Nanobody design against a SWIM-type domain-containing protein

This site on a SWIM-type domain-containing protein from Pentapetalae poses a mixed chemical problem. Leucine and valine side chains on its helices lie beside acidic residues and a largely polar loop, so a binder has to cover greasy surface while giving the nearby polar groups partners in place of water.

Target sequence: MSATSLVAETVWKSVESTRSVTQHQLSILHFLYGKNFERATKIVDQRGVKRISADPSGRYIFQVVGESRTKEDYYCFAENYCACYSFFYDIVNRREQLCCKHQLAARLAASLEACVEVKVTDEQLAQLLSKL

Starting nanobody: QVQLQESGGGLVQPGSSLRLSCAASGFFFSGFGMHWVRQAPGKGPEWVSSISARGDTTNYATSVKGRFSISRDNPSKTLYLQMNSLRPEDSAVYYCARGLTARSGSSLSDIDYRGQGTQVTVSS

The predicted pose of the binder on its target:
Amino acid sequence: MSATSLVAETVWKSVESTRSVTQHQLSILHFLYGKNFERATKIVDQRGVKRISADPSGRYIFQVVGESRTKEDYYCFAENYCACYSFFYDIVNRREQLCCKHQLAARLAASLEACVEVKVTDEQLAQLLSKL
Amino acid sequence: QVQLQESGGGLVQPGSSLRLSCAASGFFFSGFGMHWVRQAPGKGPEWVSSISARGDTTNYATSVKGRFSISRDNPSKTLYLQMNSLRPEDSAVYYCARGLTARSGSSLSDIDYRGQGTQVTVSS
Repeated sequence: MSATSLVAETVWKSVESTRSVTQHQLSILHFLYGKNFERATKIVDQRGVKRISADPSGRYIFQVVGESRTKEDYYCFAENYCACYSFFYDIVNRREQLCCKHQLAARLAASLEACVEVKVTDEQLAQLLSKL
Repeated sequence: QVQLQESGGGLVQPGSSLRLSCAASGFFFSGFGMHWVRQAPGKGPEWVSSISARGDTTNYATSVKGRFSISRDNPSKTLYLQMNSLRPEDSAVYYCARGLTARSGSSLSDIDYRGQGTQVTVSS
């Protein structure tokens, strides 16, 4: 585990436990993740992170708005996976350690309780997941 | 560059209403609680109201509670103060201010940056 990953996780754990972020913590995360973190904060400001929670199981997925011309939505399963082109190409295929902006946006919004909360049935969630 | 730009002030009669706006830019707006502070000529600043980053918790100074309503719109990065039943003692420059954290807070010590202000004058 790299020193960079340890620092990032320490900051995330603090943000998550307090459900708040300071300007100092934002500066650290911006330093570590670069432009992807900046883009993630803009997504959160625009209320672009939905948490889709299924009843009665309590399972959930994040739906994150895309910034491209198509405005395609992207789906994240917690902090460690995103079904986006950049996650697959840059993170998985090229084995880069960068988080994509969608993963960062989802984690940030969840940490700050800034998600748009959407309730669905377990059947609706299963249908959504079958298309991924 | 952090910027907070207030607008909506003016000269009004007692009992009137005004709505102040504050356009924010240059920072992660959804990450911070926001405040209104006012300062009358020759007096120290007075904390007026605050709202949490999510907009779900609000606080008011006792002098304005029940008359003023704070709100925010995070997509447009805008903070608002609806001021009803204005009194001559509400006359001041009103400042939009950023909080230190996501929490609403309730004092001047919870603030790390403020705008240039907008003048509100309540006079018959």

All structures and binding effects described here were predicted rather than measured.

In the starting model, binder Phe28 in CDR1 lay against target Leu26, Thr41, Val44, Asp45, Leu108 and Leu112. Binder Phe29, Ser30 and Lys77 made polar contacts with target Asp45, and binder Phe32 rested on target Thr22, Gln23 and Leu26. Binder Arg54 in CDR2 formed a salt bridge with target Glu113, while binder Ala102 in CDR3 met target Ser20.

1. On this prediction, Phe27 to Leu with Ala102 to Val would make binding much weaker. Binder Phe27 had only grazed target Asp45, and binder Ala102 had rested on target Ser20. The candidate could not be placed reliably on the target, and neither mutation could be singled out as the cause. The starting sequence remained the working design.

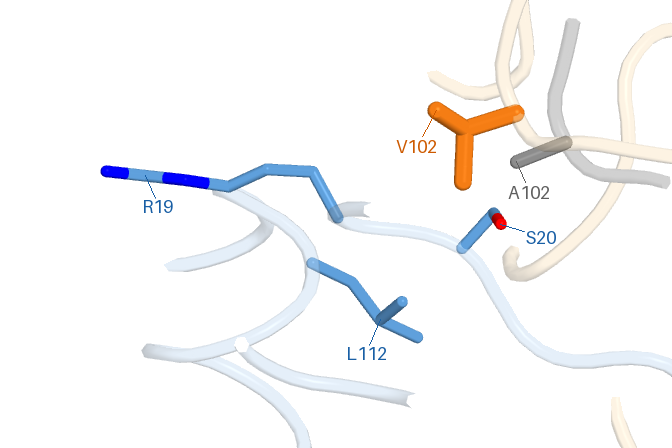
Ala102 to Val beside target Arg19, Ser20 and Leu112, with the old side chain gray, the new one orange and target residues blue. These views use one predicted model apiece and draw its polar contacts as dashes; the discussion ignores those that don't recur across predictions.

2. Introducing Gly31 to Ala gave an improvement in predicted binding. This CDR1 position kept its light contact with target Val21 and now brushed target Leu26, although binder Phe32 lost its packing against target Thr22. The added methyl may have covered a little more hydrophobic surface. This candidate became the working design.

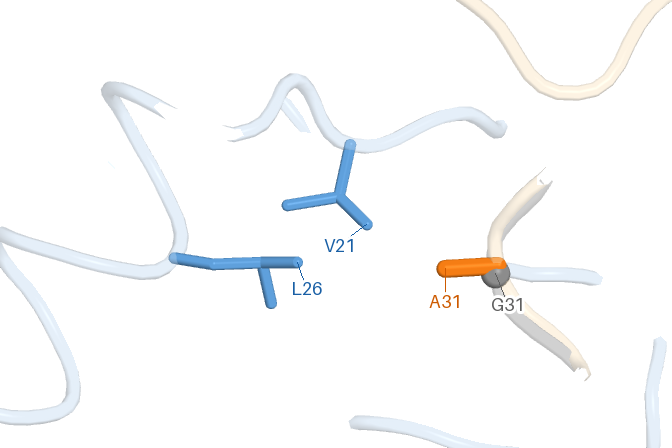
Gly31 to Ala, with target Val21 and Leu26.

3. The bottom line on Phe28 to Leu was much poorer predicted binding. The ring had spanned the helical patch around target Leu26, Val44, Leu108 and Leu112, and with leucine no dependable binding geometry emerged. Hydrophobicity alone was apparently insufficient without the ring's size and flat shape. Phe28 stayed.

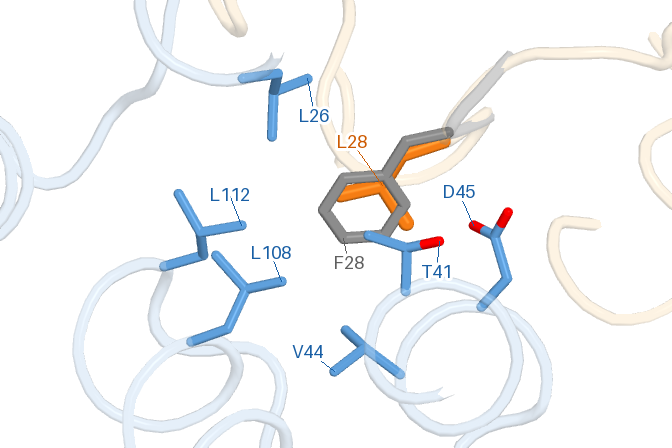
Phe28 to Leu among target Leu26, Thr41, Val44, Asp45, Leu108 and Leu112.

4. As modelled, Ala102 to Ser would leave binding about the same. Serine sat against target Ser20, which alanine only skimmed in the working design, and binder Arg54 gained a hydrogen bond to the backbone of target Glu113. These additions brought no clear benefit, and the mutation was not adopted.

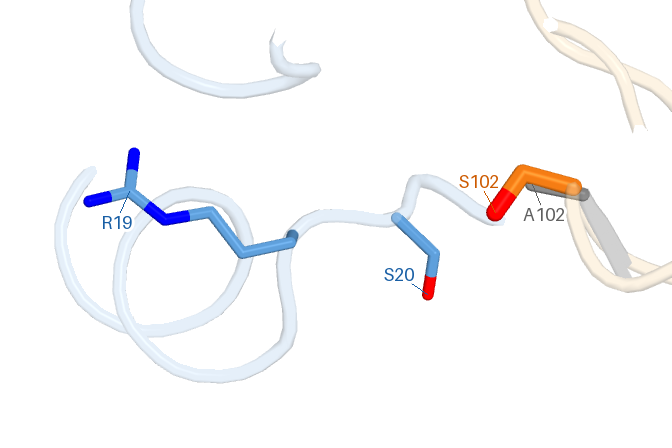
Ala102 to Ser near target Arg19 and Ser20.

5. Introducing Thr101 to Asp improved computed binding. Neither side chain made steady contact with the target, but binder Arg98 gained a hydrogen bond to target Gln23, and binder Ala102 settled against target Ser20. The effect was probably indirect, perhaps through the way the carboxylate arranged CDR3. Asp101 joined Ala31 in the working design.

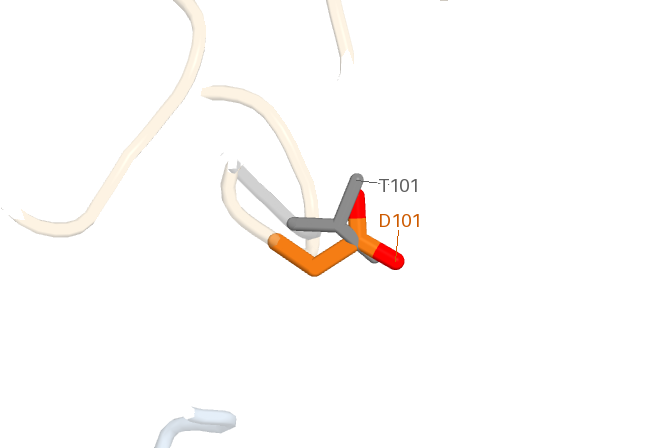
Thr101 to Asp, with no target residue near enough to draw.

6. The bottom line on Ala31 to Gly with Ala102 to Ser was improved predicted binding. Binder Ser102 kept the packing against target Ser20 and added a hydrogen bond to it from its backbone. It also bonded to the backbone of target Val21 through both main chain and hydroxyl. Binder Gly31 gave up the light touch on target Leu26, while binder Phe32 regained target Thr22 and binder Arg103 reached target Ser20. Since serine had been neutral earlier and Ala31 helpful, the gain seemed to depend on context, possibly including Asp101. Both mutations were carried forward.

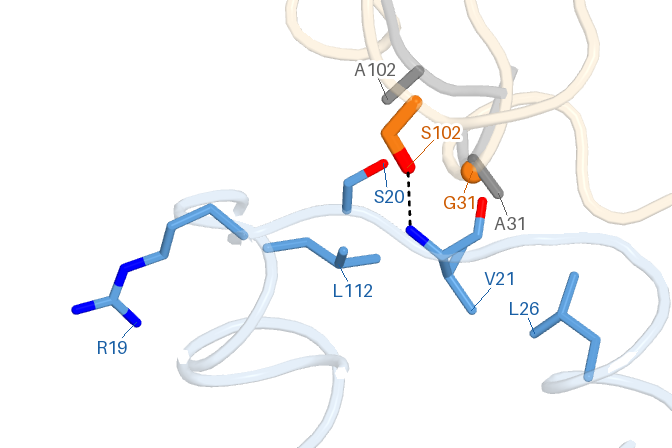
Ala31 to Gly and Ala102 to Ser, with target Arg19, Ser20, Val21, Leu26 and Leu112.

7. On this prediction, Phe32 to Tyr with Asp101 to Ile would make binding far weaker. Binder Phe32 had covered target Thr22, Gln23 and Leu26, while binder Asp101 had skirted the target loop from Ser20 to Thr22. The pair added a hydroxyl to a packed ring and removed a charge from CDR3, but the complex was too uncertain to show what went wrong. Neither was kept.

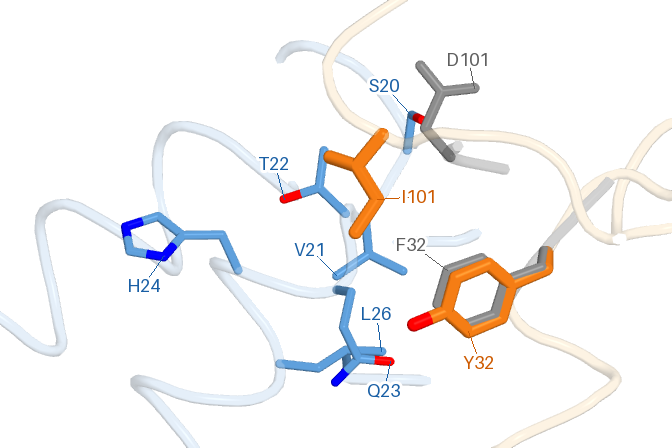
Phe32 to Tyr and Asp101 to Ile, overlaid on the earlier pose beside target Ser20 through His24 and Leu26.

8. Introducing Arg54 to Asn with Arg103 to Gln produced no real shift in predicted binding. Binder Asn54 kept the hydrogen bond to the backbone of target Glu113 but lost the salt bridge and packing. Binder Gln103 stayed against target Ser20 and added a bond to the backbone of target Thr18, while binder Phe32 left target Thr22. Either the salt bridge contributed little or gains offset losses. Both arginines stayed.

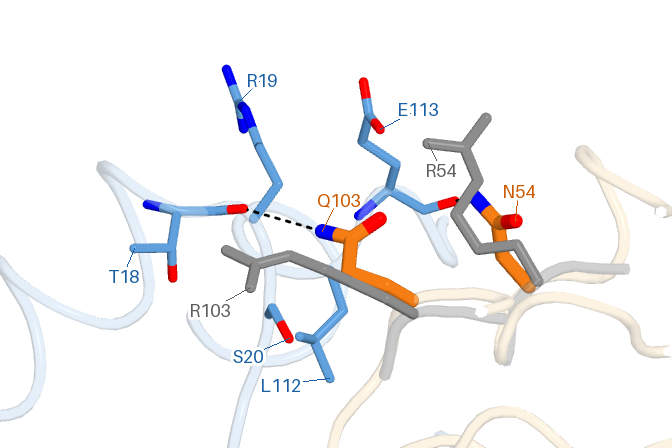
Arg54 to Asn and Arg103 to Gln, with target Thr18, Arg19, Ser20, Leu112 and Glu113.

9. The verdict on Phe28 to Gln with Ser102 to Ile was far poorer predicted binding. One mutation removed the ring from the target's helical patch, and the other removed the hydroxyl that bonded to target Val21. No credible complex was found, and either loss could have been responsible. The working design stood.

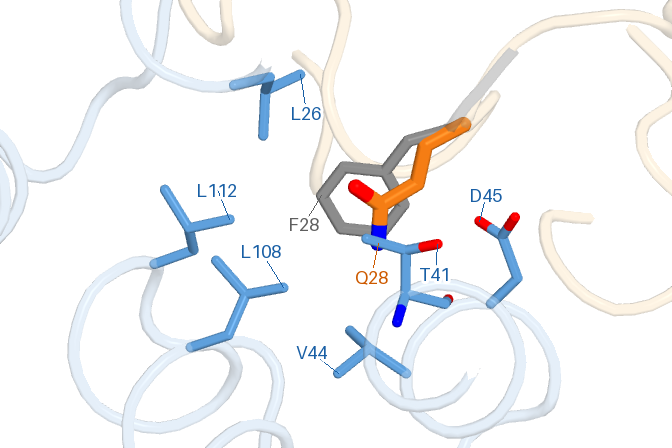
Phe28 to Gln, overlaid on the earlier pose among target Leu26, Thr41, Val44, Asp45, Leu108 and Leu112.

10. As computed, Ser102 to Pro would make binding much weaker. Proline lay against target Ser20, Val21 and Thr22 but made none of serine's hydrogen bonds, consistent with its lack of both a backbone NH and a hydroxyl. Binder Phe32, Arg98 and Arg103 also lost their respective contacts with target Thr22, Gln23 and Ser20. Broader packing apparently could not replace polar pairing along this loop, and Ser102 stayed.

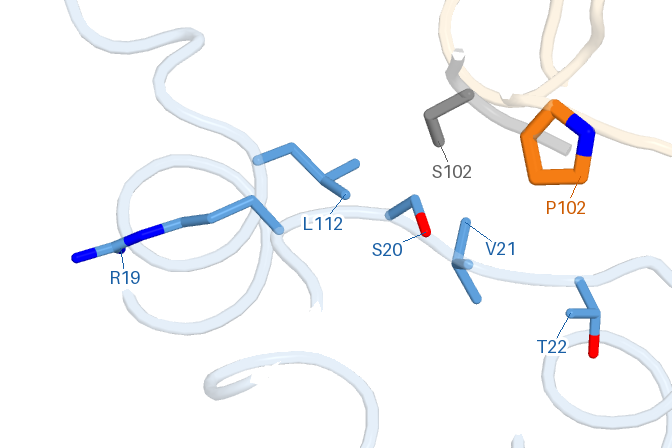
Ser102 to Pro beside target Arg19 through Thr22 and Leu112.

11. Introducing Asp101 to Glu brought a steep decline in predicted binding. The longer side chain pressed against target Thr22, and new hydrogen bonds joined binder Leu100 to target Gln23 and binder Arg103 to target Thr18 and Ser20. However, binder Arg98 lost its bond to target Gln23, binder Ser102 its backbone bond to target Ser20, and binder Phe32 its contact with target Thr22. With the charge unchanged, the extra methylene may have pushed CDR3 into a less favorable arrangement. Asp101 stayed.

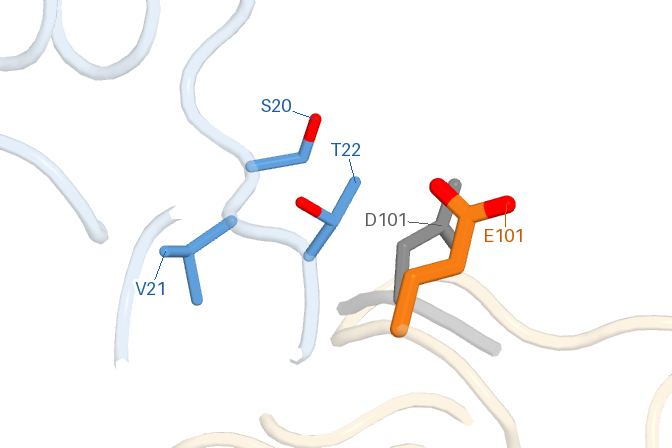
Asp101 to Glu, with target Ser20, Val21 and Thr22.

12. The bottom line on Arg98 to Gln was poorer predicted binding. The hydrogen bond to target Gln23 dwindled to a glancing contact. Glutamine can donate hydrogen bonds too, so arginine's reach or charge probably mattered. The mutation was dropped.

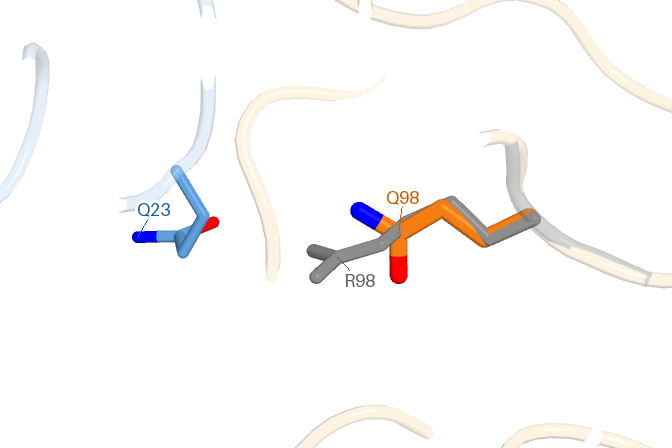
Arg98 to Gln beside target Gln23.

13. On this prediction, Phe32 to Tyr would make binding weaker. The ring held target Gln23 and Leu26 but left Thr22, and binder Ser102 lost its backbone bond to target Ser20. New bonds from binder Leu100 to target Gln23 and binder Arg103 to target Ser20 did not compensate. The hydroxyl may have disturbed the fit, and the milder decline than in candidate 7 suggested that Ile101 had added harm there. Phe32 stayed.

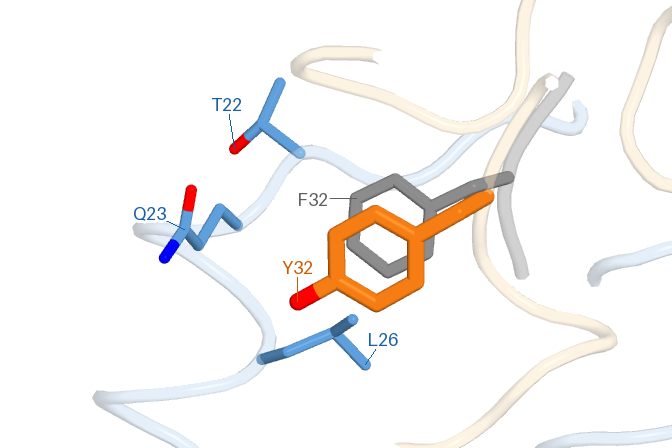
Phe32 to Tyr, with target Thr22, Gln23 and Leu26.

14. Introducing Phe28 to Gln alone caused a large decline in modelled binding. Without the ring on the target's helical patch, the nanobody had no reliable placement. A polar amide was presumably a poor partner for leucine and valine, and this mutation would have sufficed to explain candidate 9. It was discarded.

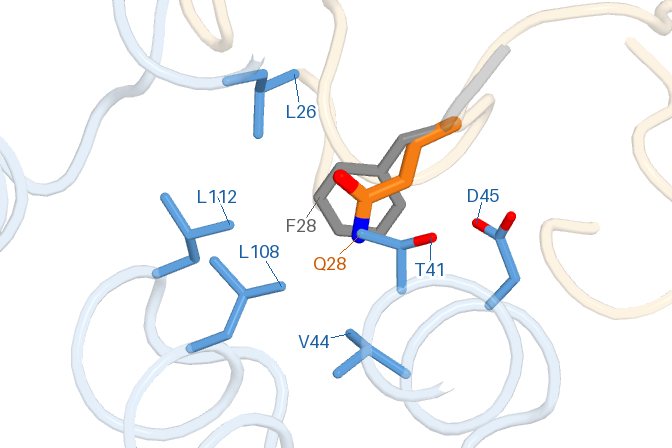
Phe28 to Gln, superimposed on the earlier pose with target Leu26, Thr41, Val44, Asp45, Leu108 and Leu112.

15. The verdict on Arg98 to Gln with Ser102 to Asn was much poorer predicted binding. Binder Gln98 again failed to bond to target Gln23. Binder Asn102 bonded to the backbone of target Arg19 in place of serine's bonds to target Ser20 and Val21, and binder Arg103 came away from target Ser20. The drop exceeded that for Gln98 alone, suggesting that the larger amide fitted this loop badly. Neither mutation was kept.

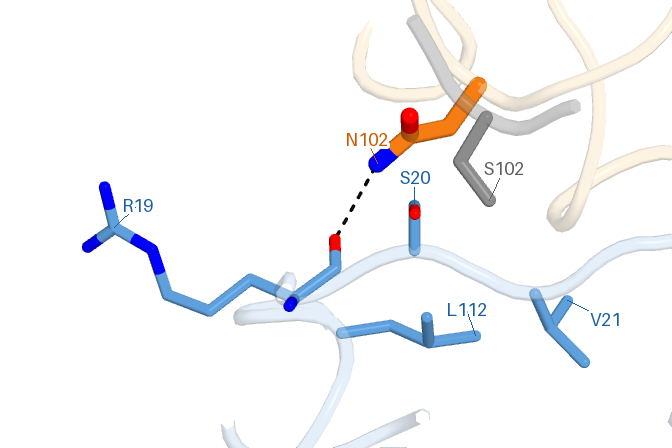
Ser102 to Asn near target Arg19, Ser20, Val21 and Leu112.

16. As modelled, Phe29 to Asn with Gly31 to Asp would make binding far weaker. Binder Phe29 had bonded to target Asp45 through its backbone, and binder Gly31 had grazed target Val21. Losing the ring might have reshaped CDR1, or the new charge might have been unwelcome near hydrophobic surface, but no trustworthy complex was available to decide. The working design was unchanged.

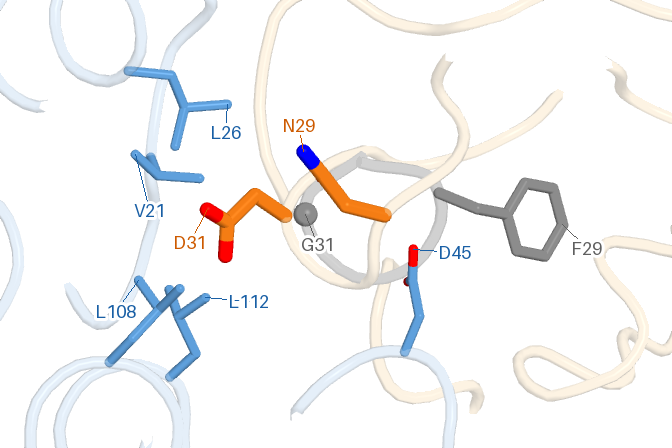
Phe29 to Asn and Gly31 to Asp, overlaid on the earlier pose with target Val21, Leu26, Asp45, Leu108 and Leu112.

17. Introducing Phe28 to His led to a sharp fall in predicted binding. Histidine offered the target's helical patch a flat ring, but a smaller and more polar one, and no convincing complex resulted. Together with leucine and glutamine, it suggested that this position needed both breadth and hydrophobicity. Phe28 stayed.

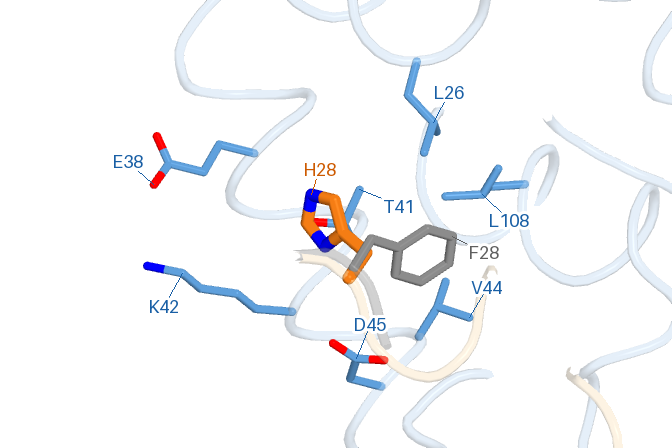
Phe28 to His, overlaid on the earlier pose among target Leu26, Glu38, Thr41, Lys42, Val44, Asp45 and Leu108.

The best design was candidate 6, with a confidently modelled interface and far better predicted binding than the start. Because position 31 had returned to glycine, it differed only by Thr101 to Asp and Ala102 to Ser.

Final nanobody: QVQLQESGGGLVQPGSSLRLSCAASGFFFSGFGMHWVRQAPGKGPEWVSSISARGDTTNYATSVKGRFSISRDNPSKTLYLQMNSLRPEDSAVYYCARGLDSRSGSSLSDIDYRGQGTQVTVSS

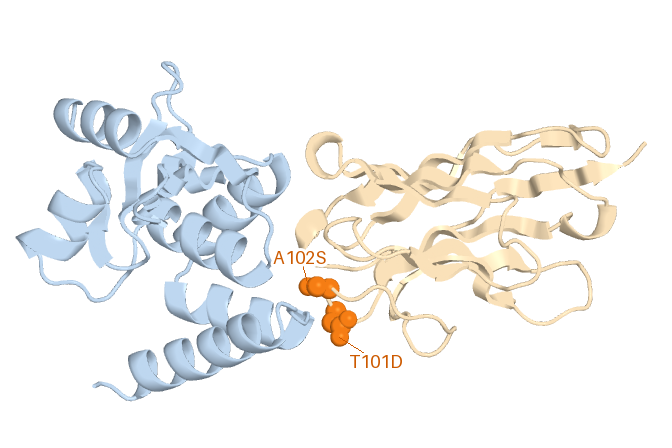
The final complex, with the target pale blue, the binder pale orange and the side chains that differ from the start as orange spheres.

The predictions favored phenylalanine at binder position 28 for the target's hydrophobic helical patch, and another at 32 over target Thr22, Gln23 and Leu26. Around these, binder Phe29 and Ser30 hydrogen-bonded to target Asp45, and binder Pro75 in the framework met target Gln46 and Arg47, though none was tested alone. In CDR3, the models preferred a small serine at 102 to pair with target Ser20 and Val21, a long arginine at 98 to reach target Gln23, and a short aspartate at 101, probably to shape the loop. Binder Arg54 and Arg103 tolerated joint replacement by neutral amides. The predictions argued against smaller or more polar residues at 28, tyrosine at 32, glutamine at 98, glutamate at 101, and proline or probably asparagine at 102, even where these made new contacts.